# Nanobody variants against a RusA family endodeoxyribonuclease

The target is a bacterial RusA family crossover junction endodeoxyribonuclease.

Target sequence: MKITLPWVDPSLNPNRTKGMHWASTSSKRAKRKADARMLTLQAMRQQGYTTPPGALALDVTFVQPDKRRRDRDNLLASLKHDLDGISQALGVDDQHFEPVTIRREYGGKPGAVIVVIS

Starting nanobody, numbered sequentially along the chain: EVQLVESGGGLVQAGGSLRLSCAASGFTVSDNFMGWYRQAPGKQRVVVASIYFSGYIFYANSVKGRFTISRDNAKNTVYLQMNSLKPEDTAVYYCARERVVGSSFEISWGQGTQVTVSS

However plausible they look, the structures and binding outcomes here are computed predictions, and none has been measured.

## Around target Met38, Pro6 and Lys31

True or false: would Phe33Met together with Ile107Tyr cost the binder some of its binding to the target?

False; it is predicted to gain binding, and the variant becomes the working design. In CDR1, binder Phe33 lies against target Ala34, Asp35 and Met38, whereas the slimmer methionine meets only Met38. Binder position 107, in CDR3, just grazes target Arg45 before and after. Elsewhere, binder Asp31 gains a salt bridge with target Lys31, and binder Phe105 reaches target Leu41. The benefit may come from the loops settling a little differently, but neither edit can be credited alone.

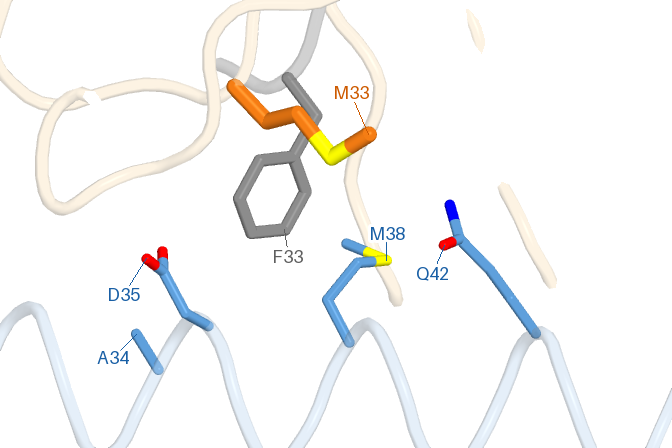
Phe33Met beside target Ala34, Asp35, Met38 and Gln42, with the old side chain in gray, the new one in orange and target residues in blue. Throughout, dashed lines are the polar contacts of just the one model drawn; only those that persist from model to model count as bonds in the text.

Would Tyr56Ile help or hurt the interaction with the target?

It is predicted to hurt badly, so the working design keeps its tyrosine. Binder Tyr56, in CDR2, rests on Pro6 in a target loop; with isoleucine, the binder cannot be placed reliably. Aromatic rings often stack well on proline, and a shorter, branched side chain probably cannot supply the same flat surface.

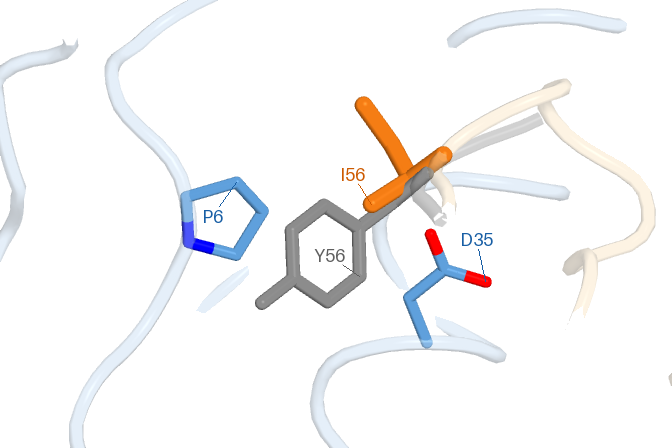
Tyr56Ile near target Pro6 and Asp35, with the variant laid onto the earlier design's pose.

Were the binder to carry Asp31Ser, how would it fare relative to the working design?

Far worse, by prediction, and the edit is dropped. Binder Asp31 forms the salt bridge with target Lys31, which a neutral serine cannot do. The variant has no dependable modelled position, however, so it is unclear whether the cause is the missing charge or a change in the shape of CDR1.

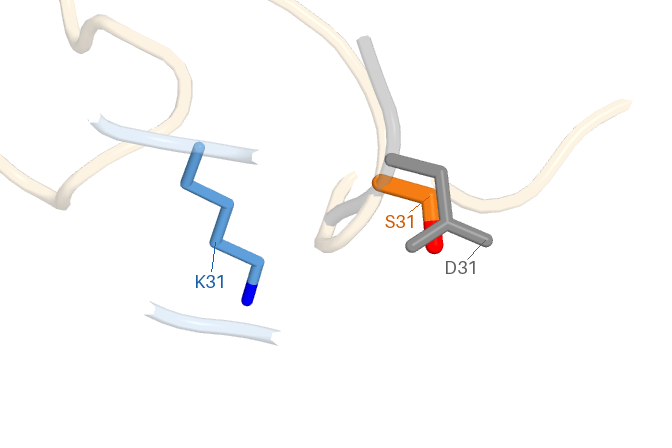
The binder's Asp31Ser edit beside target Lys31.

Is a variant with Met33Ala and Tyr52Asn expected to keep, gain or lose binding?

It is expected to lose a great deal, and neither edit is kept. Binder Met33 touches target Met38, while binder Tyr52 lies across target Asp35, Met38 and Leu39 and hydrogen bonds to Gln42. No convincing complex emerges after the edits. Shrinking both side chains plausibly uncovers the hydrophobic patch around Met38, although this round cannot divide the loss between them.

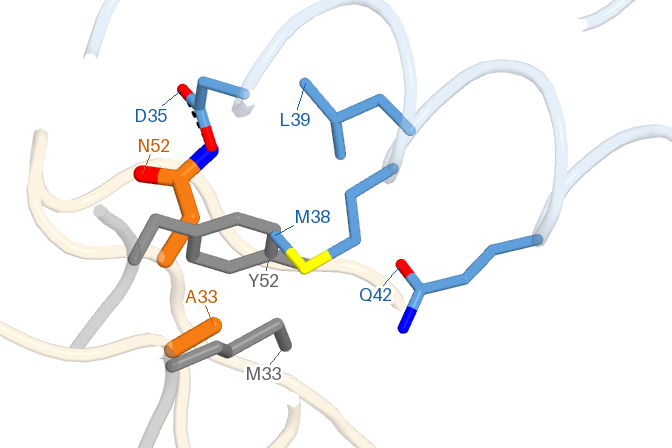
Tyr52Asn and Met33Ala with target Asp35, Met38, Leu39 and Gln42.

## The charged residues of the target's helical face

Is it true or false that Ser54His would cost the binder some binding?

True, binding is predicted to fall, and Ser54 stays. This small CDR2 residue sits against target Lys31 and hydrogen bonds to target Asp35 through both its backbone and its hydroxyl. With histidine, the binder adopts a different pose, in which the new ring meets target Gly108 and Lys109. The likely reading is that a bulky ring cannot reproduce serine's close fit to the Asp35 carboxylate, and the new contacts do not compensate.

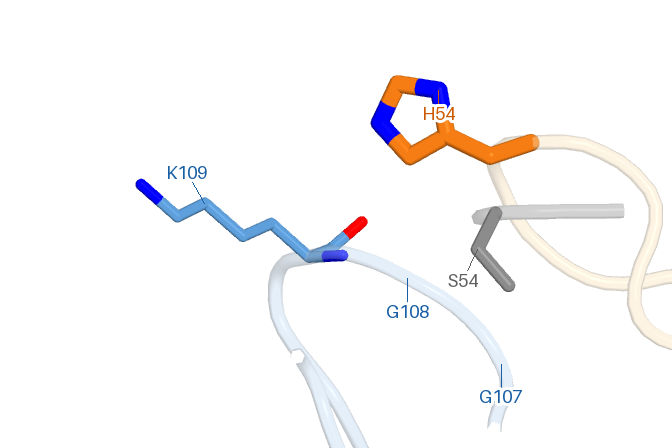
Ser54His near target Gly107, Gly108 and Lys109, with the old binder laid onto the new pose.

Would Phe53Leu combined with Tyr56Lys help or hurt the interaction?

The pair hurts predicted binding severely and is set aside. Binder Phe53 leans on target Lys31 and Ala34, with its backbone hydrogen bonded to Asp35, and binder Tyr56 covers target Pro6. The variant's placement is too uncertain to show new contacts. Losing the ring at 56 could be enough, given the result for Tyr56Ile, so the effect of leucine at 53 remains unknown.

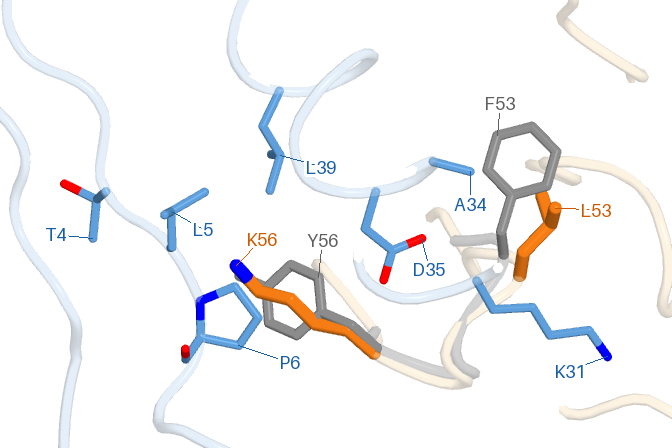
Phe53Leu and Tyr56Lys near target Pro6, Lys31, Ala34 and Asp35, with the variant laid onto the earlier design's pose.

If the binder carried Met33Ile and Glu98Val, how would it compare with the working design?

It is predicted to fare far worse, so both edits are discarded. In the working design, binder Met33 contacts target Met38, and Glu98 in CDR3 forms a salt bridge with target Arg45. The variant yields no trustworthy pose. Valine cannot pair with the arginine, and branched isoleucine may adapt less easily than methionine; either change could account for the loss.

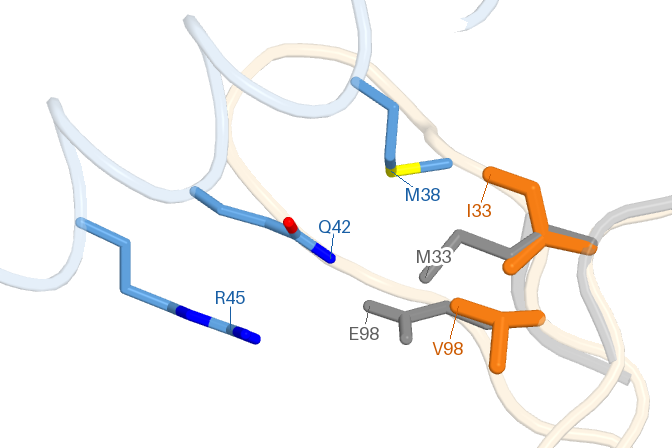
Glu98Val and Met33Ile near target Met38, Gln42 and Arg45, with the variant laid onto the earlier design's pose.

Should we expect Phe53Glu with Ser54Val to keep, gain or lose binding?

A large loss is predicted, and the working design stands. Binder Phe53 and Ser54 both touch target Lys31 and hold target Asp35 through their backbones, whereas the variant finds no clear seat on the target. Glutamate would bring a negative charge close to Asp35, and valine lacks the hydroxyl that bonds to it. Both look unsuitable beside an acid, though they are not tested separately.

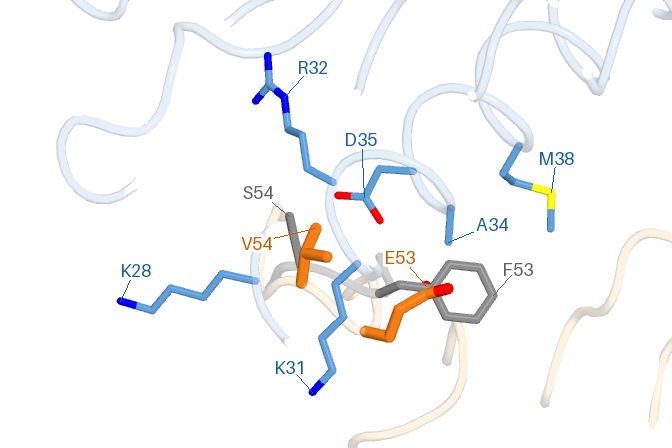
Phe53Glu and Ser54Val near target Lys31, Ala34, Asp35 and Met38, with the variant laid onto the earlier design's pose.

## The phenylalanines of CDR2 and CDR3

True or false: would Phe53Leu plus Phe105Trp cost the binder some of its hold on the target?

True, predicted binding drops sharply, and the pair is not adopted. Binder Phe53 contacts target Lys31 and Ala34, while binder Phe105 spreads over target Met38, Leu41, Gln42 and Arg45. The edits shrink one side chain and enlarge the other, and without a reliable model of the new complex, the contacts cannot say which matters.

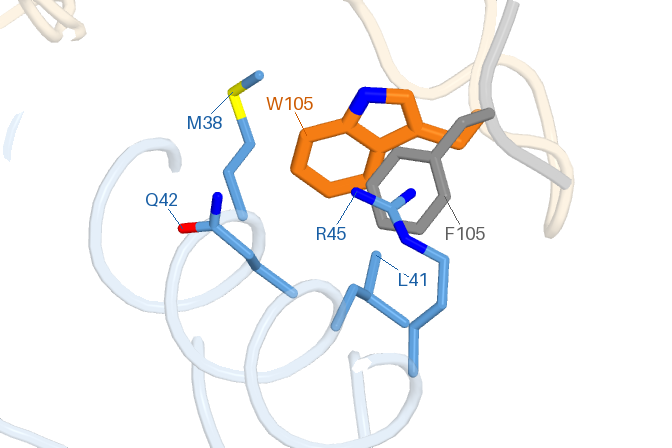
Phe105Trp with target Met38, Leu41, Gln42 and Arg45.

Would pairing Phe53Ser with Phe105Trp help or hurt?

This is also predicted to hurt greatly, leaving the working design unchanged. Serine offers little to replace the phenyl ring against target Lys31 and Ala34, and again the binder's position is unresolved. It is tempting to blame the tryptophan shared by this round and the previous one, but both rounds also remove binder Phe53, so neither isolates a cause.

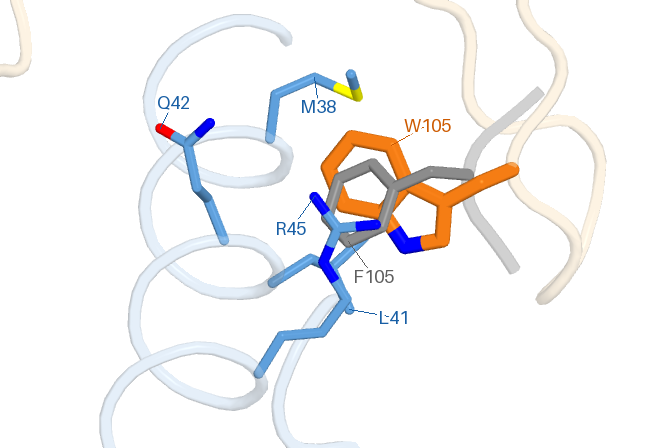
Phe105Trp among target Met38, Leu41, Gln42 and Arg45.

## The hydroxyl-bearing residues of CDR2

Were the binder to carry Asp31Asn and Tyr52Lys, how would it fare against the target?

Far worse than the working design in the prediction, so neither edit goes forward. Asparagine removes the charge that pairs binder Asp31 with target Lys31. Lysine replaces the binder ring that covers target Asp35, Met38 and Leu39 and bonds to Gln42. No credible pose results, and either edit might be responsible.

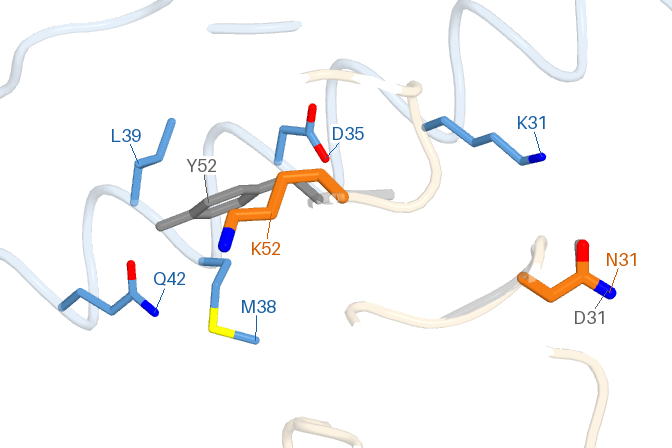
Tyr52Lys and Asp31Asn near target Lys31, Asp35, Met38, Leu39 and Gln42, with the variant laid onto the earlier design's pose.

Is the Ser54Arg variant likely to keep, gain or lose binding?

It is predicted to lose binding, and serine is retained. Arginine might seem a natural partner for target Asp35, to which binder Ser54 hydrogen bonds. Instead the pose changes, and Arg54 lies against target Gly107 and Gly108. Since histidine also displaces the binder, a small size and a well-placed hydroxyl appear to matter more here than complementary charge.

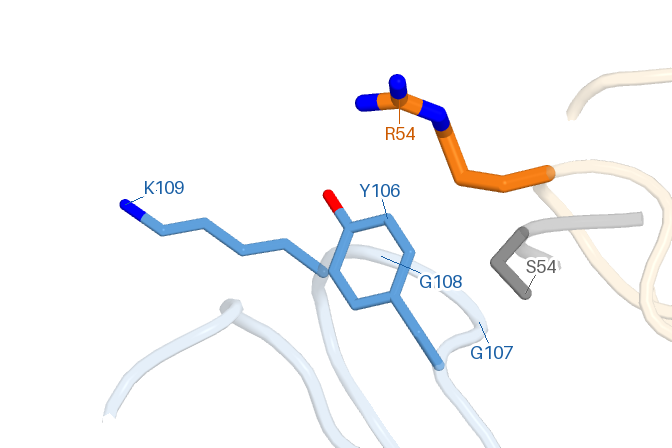
Ser54Arg near target Tyr106, Gly107, Gly108 and Lys109, with the old binder laid onto the new pose.

True or false: would Tyr52Lys on its own cost the binder some binding?

True, and the predicted loss is large, so Tyr52 remains. Without this tyrosine's packing on target Asp35, Met38 and Leu39 and its hydrogen bond to Gln42, the binder has no well-defined placement. A flexible, charged chain is probably a poor cover for that largely hydrophobic surface. This edit alone is enough for a loss like the one seen when it accompanies Asp31Asn, which leaves the effect of that asparagine open.

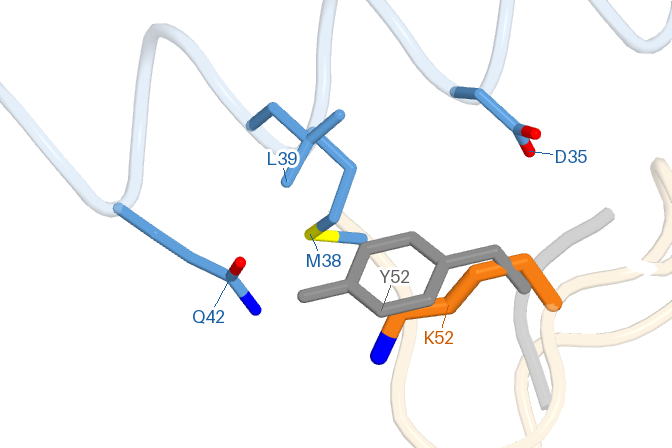
Tyr52Lys near target Asp35, Met38, Leu39 and Gln42, with the variant laid onto the earlier design's pose.

Would Tyr56Val help or hurt the interaction with the target?

It hurts predicted binding and is not kept. The binder ring resting on target Pro6 gives way to a short, branched side chain, and the pose becomes uncertain. Valine and isoleucine both fall short, suggesting that hydrophobicity alone cannot replace tyrosine's reach and flat face. The contacts do not explain why valine costs less.

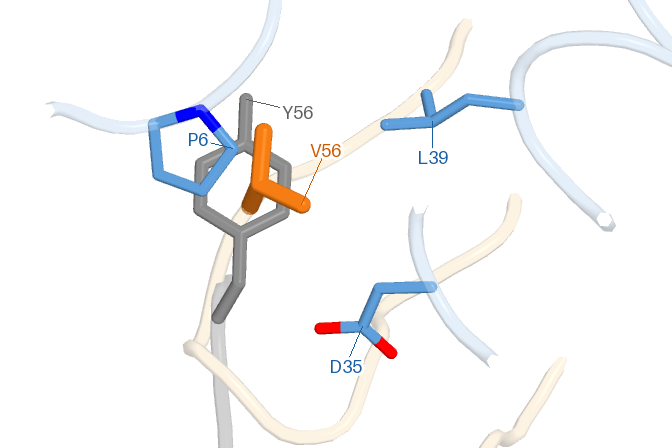
Tyr56Val with target Pro6, Asp35 and Leu39.

## CDR3 at target Met38 and Leu41

With Val100Trp, how would the binder fare relative to the working design?

It is predicted to fare far better, and this variant becomes the working design. Binder Val100 touches target Met38 and Leu41, while the tryptophan rests on Leu41 alone. Its broad indole ring may cover that leucine more fully, though the contacts do not by themselves explain so large a gain. The salt bridge from binder Asp31 to target Lys31 disappears, so that pairing seems dispensable here, and the earlier loss with Asp31Ser may have another cause.

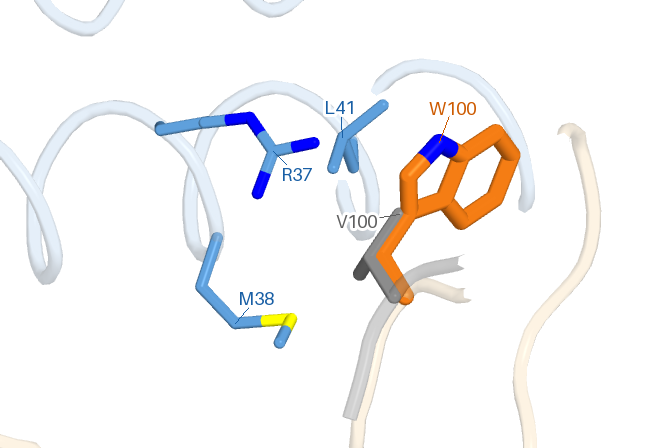
Val100Trp with target Arg37, Met38 and Leu41.

Is a variant carrying Met33Phe and Phe105Trp expected to keep, gain or lose binding?

It is expected to gain, and both edits join the working design. Binder position 33 still meets target Met38, and Trp105 spans target Met38, Leu41, Gln42 and Arg45 as phenylalanine does. The larger side chains may fill this space more closely, outweighing a lost hydrogen bond from binder Glu98 to target Gln42, but their shares cannot be separated. Since Trp105 is acceptable here, suspicion for its earlier losses shifts toward the removal of Phe53, with the caveat that positions 33 and 100 now differ too.

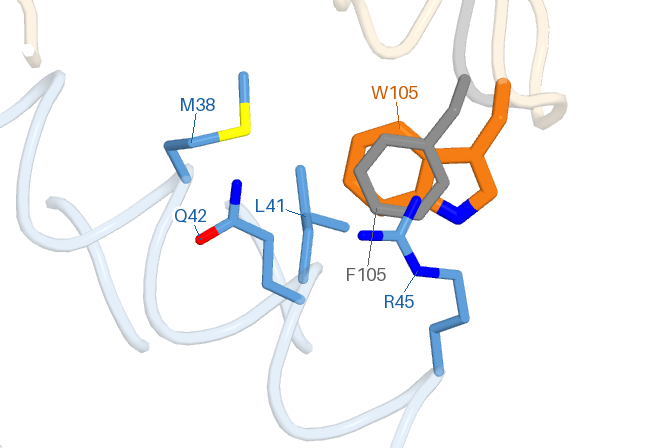
Phe105Trp beside target Met38, Leu41, Gln42 and Arg45.

## The whole interface

The best design overall carries Val100Trp, Phe105Trp and Ile107Tyr, with position 33 back at phenylalanine. It is predicted to bind far better than the start, and its interface is modelled with confidence.

Final sequence: EVQLVESGGGLVQAGGSLRLSCAASGFTVSDNFMGWYRQAPGKQRVVVASIYFSGYIFYANSVKGRFTISRDNAKNTVYLQMNSLKPEDTAVYYCARERWVGSSWEYSWGQGTQVTVSS

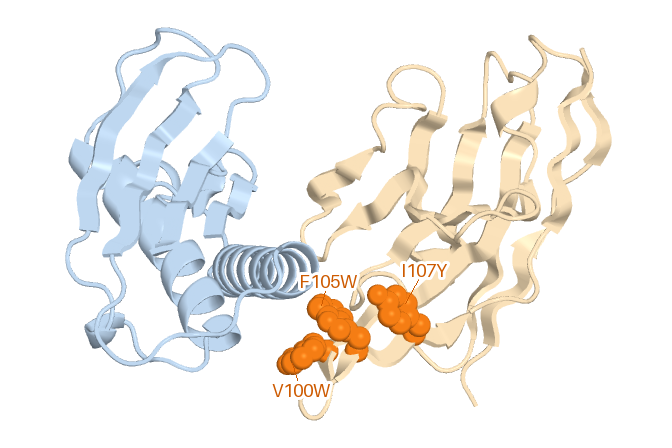
The whole final complex, with the target in pale blue, the binder in pale orange and the side chains that differ from the start as orange spheres.

The predictions favor a binder that lays aromatic side chains along the target's helical face from Lys31 to Arg45. In CDR3, tryptophan at 100 against target Leu41 has the clearest support. Binder Trp105 and Phe33, favored as a pair, both meet target Met38. In CDR2, the preference is for Tyr52 over target Met38, Leu39 and Gln42, and for Tyr56 on target Pro6. Binder Phe53 probably belongs with them, although it is only ever changed alongside another residue.

Polar contacts flank these rings. Binder position 54 suits a small hydrogen bond donor facing target Asp35, while target Arg45 receives a salt bridge from binder Glu98 and a hydrogen bond from Tyr107, neither tested alone. Aspartate is preferred to serine at binder position 31, for uncertain reasons. Framework Arg71 sits near the like-charged target Lys31, a possible liability that no round examines.

The predictions argue against bulky residues at binder position 54, lysine at 52, branched aliphatic residues at 56 and, less certainly, giving up the ring at 53.